# Side-chain swaps in a minibinder against a Thermotogales DUF503 protein

The target was the DUF503 domain-containing protein from Thermotogales.

Target sequence: MDVIEPMVVAYGNILIRLFGVNSLKEKRSIVRSLVNDLRKQFEISVIESGRQDSKDYVLIGIAFATLNESDAEAKFDTIENYVEGRYTIEEFTYDYHHF

Starting minibinder: HEVDVDELSPEEKRRLKRILRRILRILEEDARRQGVNPDEGEVEPEEEEDEEGIRHYIDRLRKFEIIRRVRRLLRRLQ

Backbone model:
Amino acid sequence: MDVIEPMVVAYGNILIRLFGVNSLKEKRSIVRSLVNDLRKQFEISVIESGRQDSKDYVLIGIAFATLNESDAEAKFDTIENYVEGRYTIEEFTYDYHHF
Amino acid sequence: HEVDVDELSPEEKRRLKRILRRILRILEEDARRQGVNPDEGEVEPEEEEDEEGIRHYIDRLRKFEIIRRVRRLLRRLQ
Repeated sequence: MDVIEPMVVAYGNILIRLFGVNSLKEKRSIVRSLVNDLRKQFEISVIESGRQDSKDYVLIGIAFATLNESDAEAKFDTIENYVEGRYTIEEFTYDYHHF
Repeated sequence: HEVDVDELSPEEKRRLKRILRRILRILEEDARRQGVNPDEGEVEPEEEEDEEGIRHYIDRLRKFEIIRRVRRLLRRLQ
């Protein structure tokens, strides 16, 4: 029946603090790995959305769609746990919209 | 059916436009990094018929459909 049920489209920003990174080249390698891992593991759209000139921070932008708010919240929680287990999260903010 | 934009207050429209623009920027930029031009409206299969290639193709189609829906809603908010 409900073939056109509302979808939720969501986005988030994750600010990560890096330690011991000595060059922008080294940082970009870390970011490439992180972005690829997130995209593959969570089936989301992922970019480095800012702070490209910083060795000490990474700003990650993510976006995805889910069936409902509960699924979006659950996915954000899972992403946060994954990242927090590997990096220091300085800030994680998100929002969403029902279609 | 679709969101009725005529029922939104001016403040609600501004907030929704901001949200959708942020989402669209991420979606489109991610697509470009994966070799997909979201402006062309097509996603061409690059892989043959193995299961991994098919899943990758379907994932790209889903992402493109989301981009189209976000773009449509933004146009209606203008």

All structures and binding effects described here were computed, and none was measured.

## Contacts along the two binder helices

The first mutant carried D30→M in the binder's first helix, where the aspartate had formed a salt bridge with target R39 and hydrogen bonds to S45 and the V46 backbone. It was a poorer predicted binder than the starting design, which remained the template, the best design so far. The binder adopted a different pose, with methionine against target E43, probably because a nonpolar side chain could not maintain the polar network.

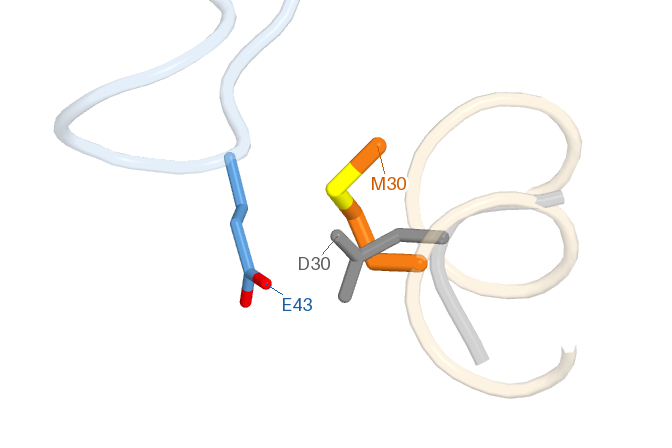
D30→M beside target E43, with the old binder laid onto the new pose (old side chain gray, new one orange, target residues blue). Dashes in these pictures mark polar contacts in a single prediction; the text goes by what most predictions agree on, which may be fewer bonds.

The swap I19→V shortened a first-helix side chain that rested on target Y11. It was predicted to be tolerated, with no real change, and was not carried forward. Valine still reached Y11, which may have sufficed, although binder R15 lost its salt bridge to target D95 and binder R22 its hydrogen bond to Y11.

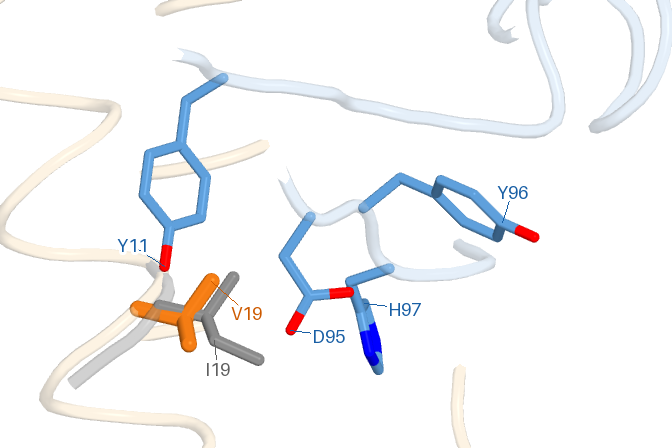
I19→V with target Y11, D95, Y96 and H97.

In the second helix, R69→L replaced an arginine lying against target F99. The result was a large predicted loss. No reliable pose emerged, so contacts could not explain it, but proximity to an aromatic ring was evidently no guarantee that leucine would suit the position.

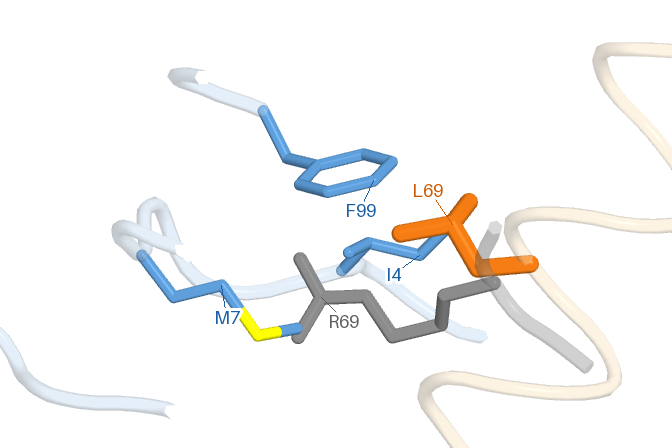
R69→L with target I4, M7 and F99.

D30→L put a branched hydrocarbon in place of the aspartate that bonded to target R39, S45 and V46. This mutant scored far below the template and could not be placed with confidence. Leucine resembles aspartate in shape, which suggested that filling the space was insufficient without the carboxylate.

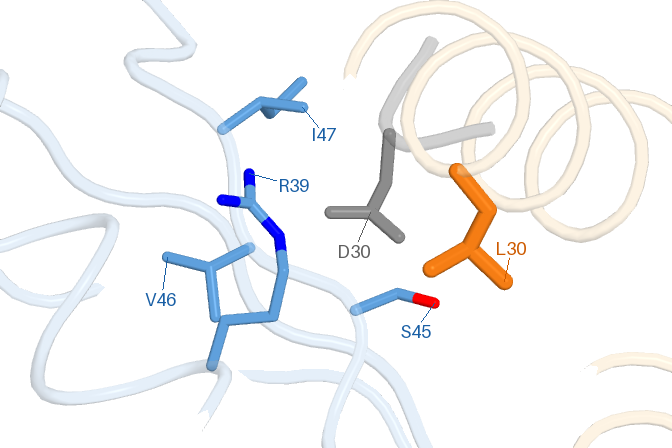
D30→L laid onto the earlier design's pose, with target R39, S45, V46 and I47.

Binder L27, which contacted A63 on a target strand, was changed by L27→H. The swap was predicted to be severely damaging, and the binding mode was uncertain. A polar imidazole was probably a poor partner for the small, nonpolar alanine surface.

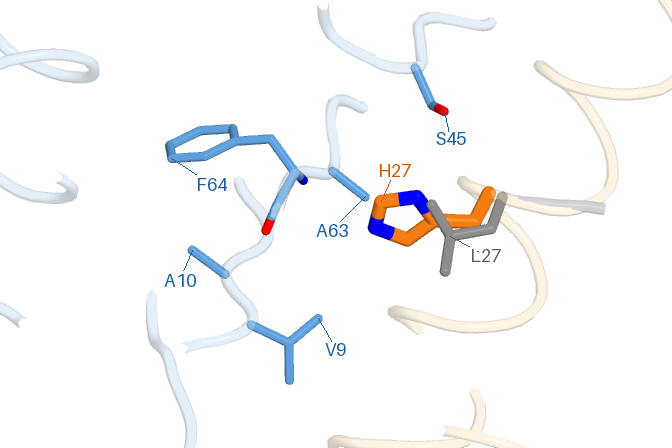
L27→H laid onto the earlier design's pose, with target V9, A10, S45, A63 and F64.

One helical turn away, I23→R altered a residue seated on target V9, A10 and Y11. The mutant underperformed the template in silico by a wide margin and had no dependable pose. The likely cost was that of forcing a long, charged side chain onto a largely hydrophobic stretch of strand.

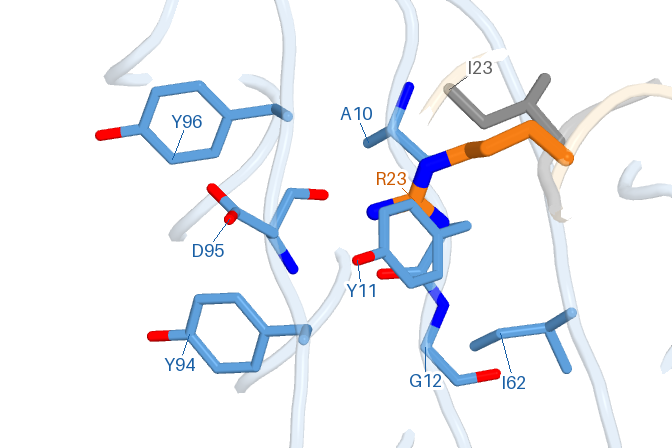
I23→R laid onto the earlier design's pose, with target A10, Y11, G12, I62 and Y94 to Y96.

D30→Q offered a neutral amide where aspartate had engaged target R39, S45 and V46. A predicted loss followed, and the binder's placement was unresolved. Glutamine can form hydrogen bonds, but it is longer and cannot make a salt bridge, and either difference may have mattered.

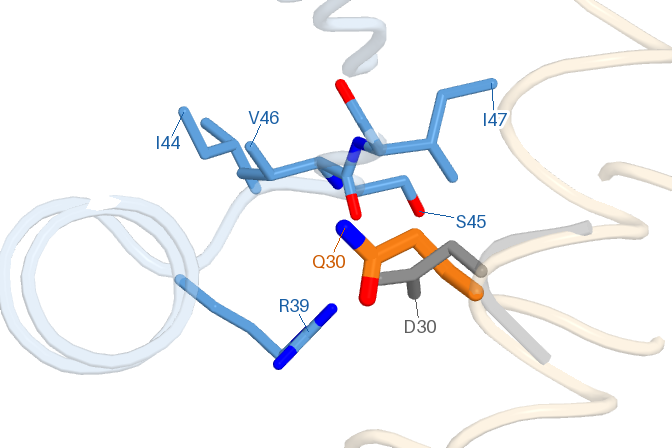
D30→Q laid onto the earlier design's pose, with target R39 and I44 to I47.

Early in the first helix, L16→F enlarged the side chain that touched target H97. This was a poorer predicted binder than the template. The rigid ring may have fitted less well than leucine, although no trustworthy pose was available to confirm this.

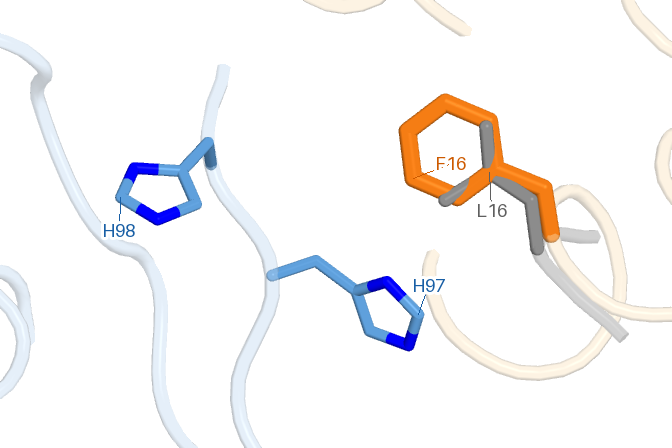
L16→F with target H97 and H98.

R69→E reversed the charge of the binder residue next to target F99. It scored below the template. Glutamate touched target I4 instead, and although binder D30 gained packing against target R39, binder V3 left F99 and the polar links to target D95 and Y11 disappeared. Since leucine had also fared poorly, arginine's combination of reach and positive charge appeared to be preferred here.

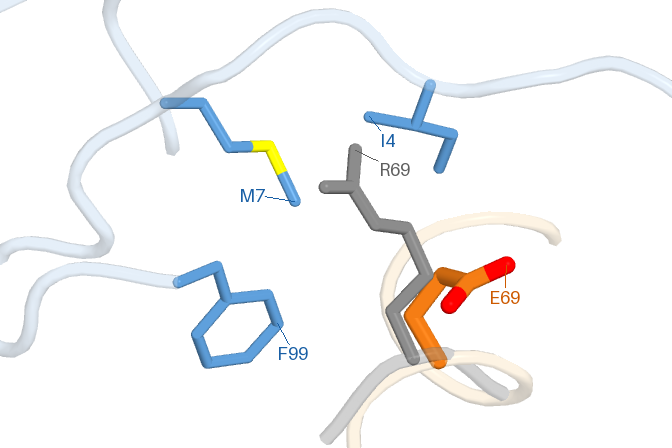
R69→E with target I4, M7 and F99.

## The first helix opposite target R39 and I47

Another charge reversal, D30→R, removed the carboxylate held by target R39, S45 and V46. It was predicted to be damaging. The binder shifted to another pose, in which the arginine hydrogen-bonded to the backbone of target R39 and K40 and lay against K40 and E43. Loss of the original network, perhaps compounded by repulsion from R39, was a plausible cause.

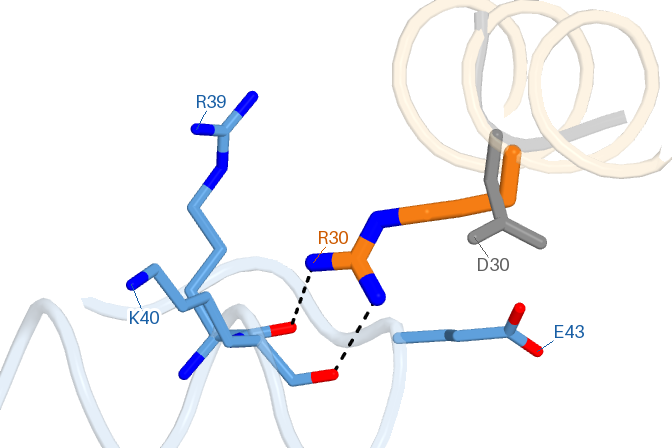
D30→R with target R39, K40 and E43, the old binder laid onto the new pose.

The neighbouring binder glutamate, which leaned on target I47, was exchanged in E29→R. The mutant was a far poorer predicted binder, without a well-defined pose. E29 had made no salt bridge to the target, so its contacts did not explain the size of the loss; extra positive charge in an arginine-rich helix was one possibility.

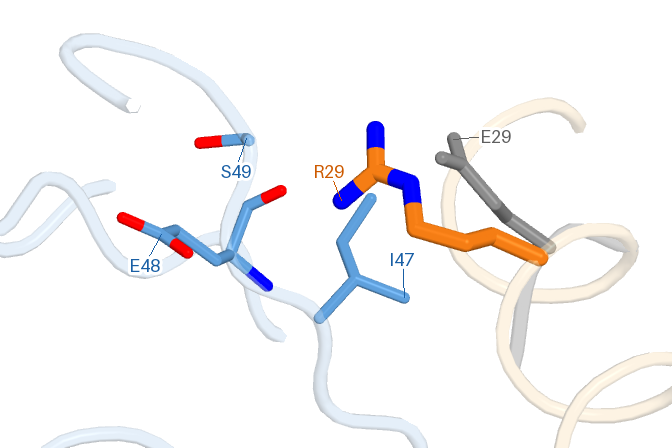
E29→R laid onto the earlier design's pose, with target I47, E48 and S49.

R33→E changed a first-helix residue that had no consistent contact with the target. It produced a predicted gain and became the new template. The glutamate formed a salt bridge with target R39, joining binder D30, so a potentially repulsive charge had apparently become a complementary one. The gain came even though binder D59 now lay near the like-charged target E43, and binder V3, R15 and R22 lost their respective F99 contact, D95 salt bridge and Y11 hydrogen bond.

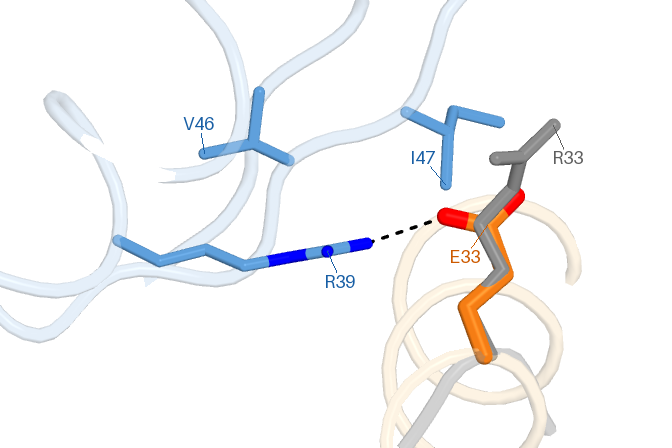
R33→E with target R39, V46 and I47.

## The second helix at target F99

On the template containing E33, V70→A trimmed a side chain that abutted target F99. This mutant outperformed the template in silico, and both swaps were carried forward. Alanine still touched F99, while new contacts joined binder L20 to target F99, binder R25 to target I47, and binder R62 to target A65. The smaller residue may have let both helices settle more closely onto the target.

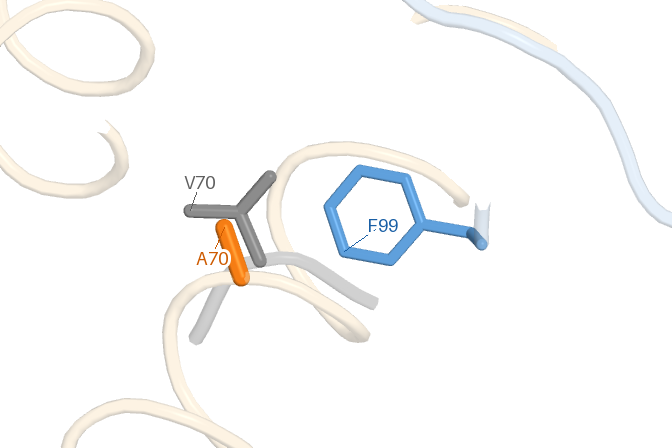
V70→A with target F99.

## Around target R39, S45 and I47

D30→E kept the binder's charge but lengthened the side chain that bonded to target R39, S45 and V46. It scored below the updated template. Glutamate preserved the salt bridge and hydrogen bonds, and binder R55 gained a salt bridge to target E43, but binder L27 and Q34 parted from target A63 and R39, respectively. The extra methylene probably displaced neighbouring side chains, implying that aspartate's length mattered along with its charge.

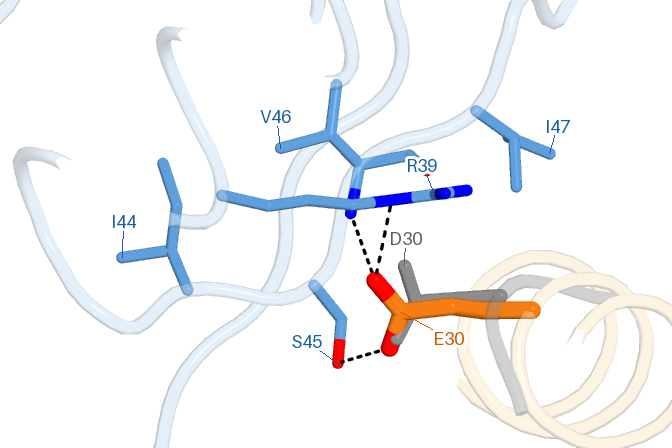
D30→E with target R39 and I44 to I47.

With E29→V, the binder glutamate on target I47 became small and nonpolar. Predicted binding was essentially unchanged, and the template was retained. Valine kept the I47 contact. Taken with the arginine mutant, this suggested that the position needed no negative charge but was ill suited to a long, positive side chain.

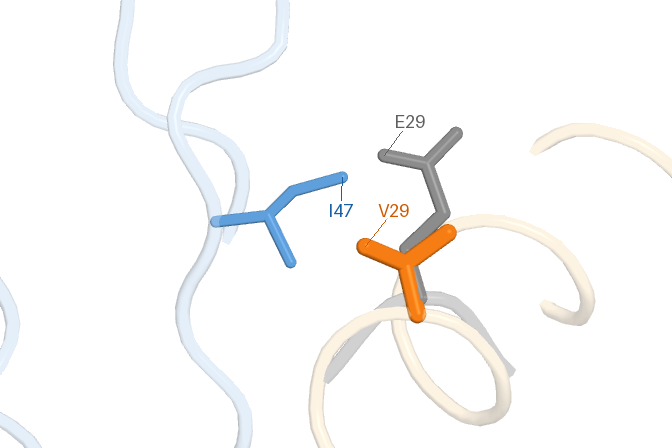
E29→V with target I47.

Q34→S shortened the binder glutamine lying alongside target R39. The mutant scored about level with the template and was not adopted. Serine only grazed R39, so the glutamine's packing seemed to contribute little, at least with binder D30 and E33 both present.

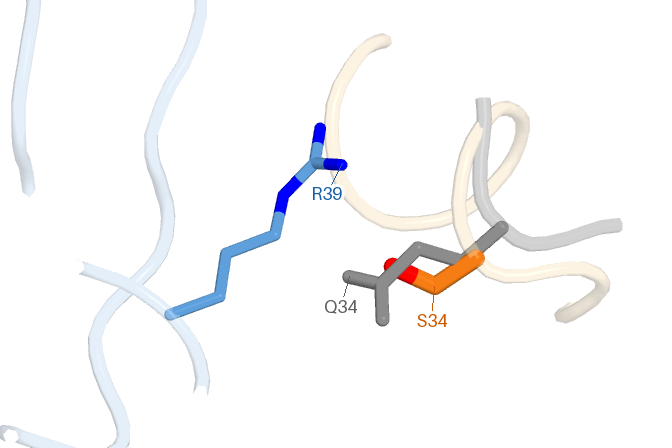
Q34→S with target R39.

## The strand surface at target A63 and A65

In the second helix, R62→M replaced an arginine spanning target I4, M7 and A65. The swap was predicted to be neutral, leaving the template as it was. Methionine retained only the A65 contact, which suggested that neither the charge nor the reach to the target's N-terminal loop was essential.

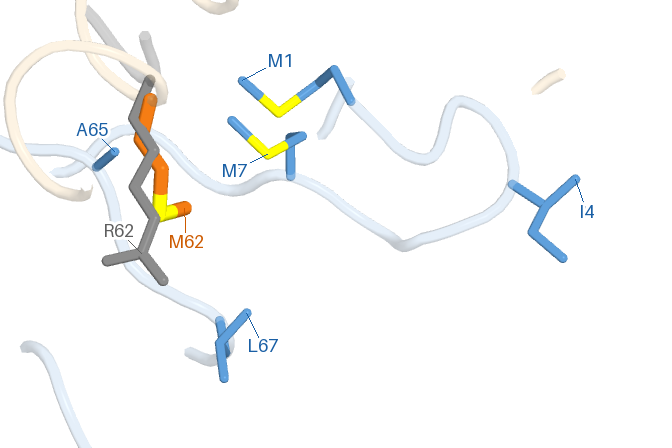
R62→M with target M1, I4, M7, A65 and L67.

I66→W introduced an indole where the binder's isoleucine nestled among target M7, V9, A65 and F99. The predicted loss was large. Tryptophan exchanged M7 for P6 and kept the other partners. Elsewhere, binder R62 lost target A65, while binder I19 and R55 picked up target H97 and E43. The bulky ring may have disturbed the close seating of the helix.

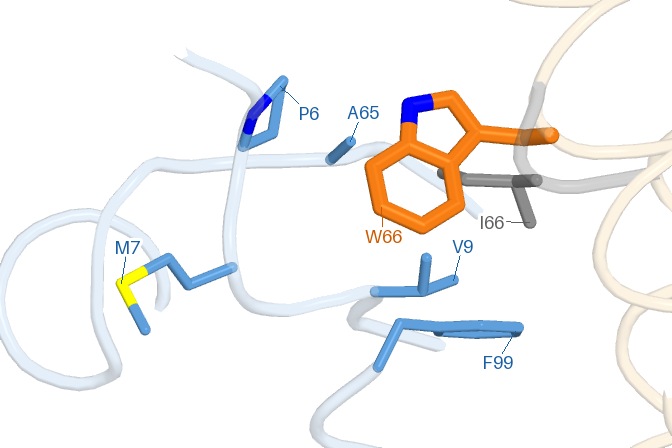
I66→W with target P6, M7, V9, A65 and F99.

I26→Q placed an amide at a first-helix position that covered target S45, I47, G61, I62 and A63. It underperformed the template in silico. The pose changed, and glutamine instead met target R39, I44 and S45. The shallow surface formed by glycine and alanine probably favored a branched hydrophobic residue over one needing hydrogen-bond partners.

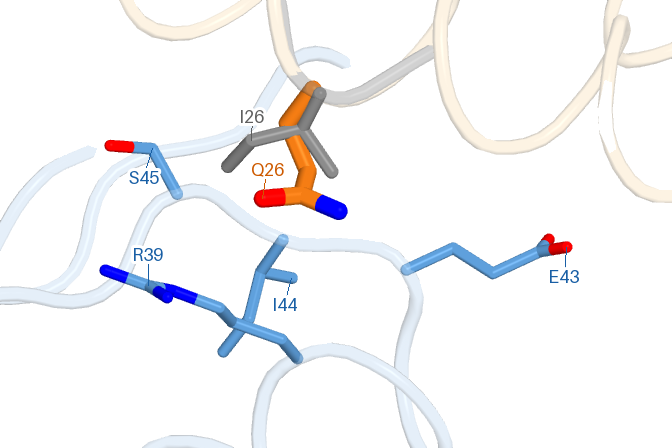
I26→Q with target R39, E43, I44 and S45, the old binder laid onto the new pose.

## The interface as a whole

The best design overall carried R33→E + V70→A. It was a far better predicted binder than the starting design, and its interface was modelled with confidence.

Final sequence: HEVDVDELSPEEKRRLKRILRRILRILEEDAREQGVNPDEGEVEPEEEEDEEGIRHYIDRLRKFEIIRRARRLLRRLQ

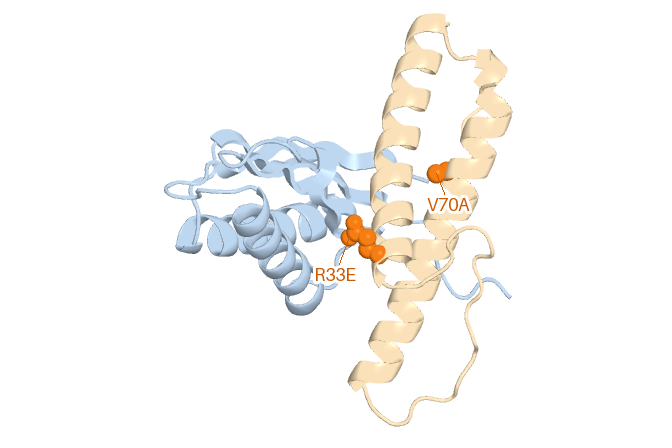
The final complex, with the target pale blue, the binder pale orange and the side chains changed by R33→E + V70→A as orange spheres.

The predictions favored a binder that covered the target's strands with aliphatic side chains: I23 on target V9 and Y11, I26 and L27 around target A63, and I66 between target V9, A65 and F99. Beside target F99, they preferred alanine to valine at binder position 70, and arginine to leucine or glutamate at 69. Target R39 was best met by acidic residues, with glutamate at binder position 33 and specifically aspartate at 30, where it also bonded to target S45 and the V46 backbone.

Binder positions 19, 29, 34 and 62 were more permissive, accepting valine, valine, serine and methionine, respectively, without predicted benefit. The predictions argued against polar or charged residues at 23, 26 and 27, aromatic bulk at 16 and 66, arginine at 29 and 33, and every replacement tried for D30.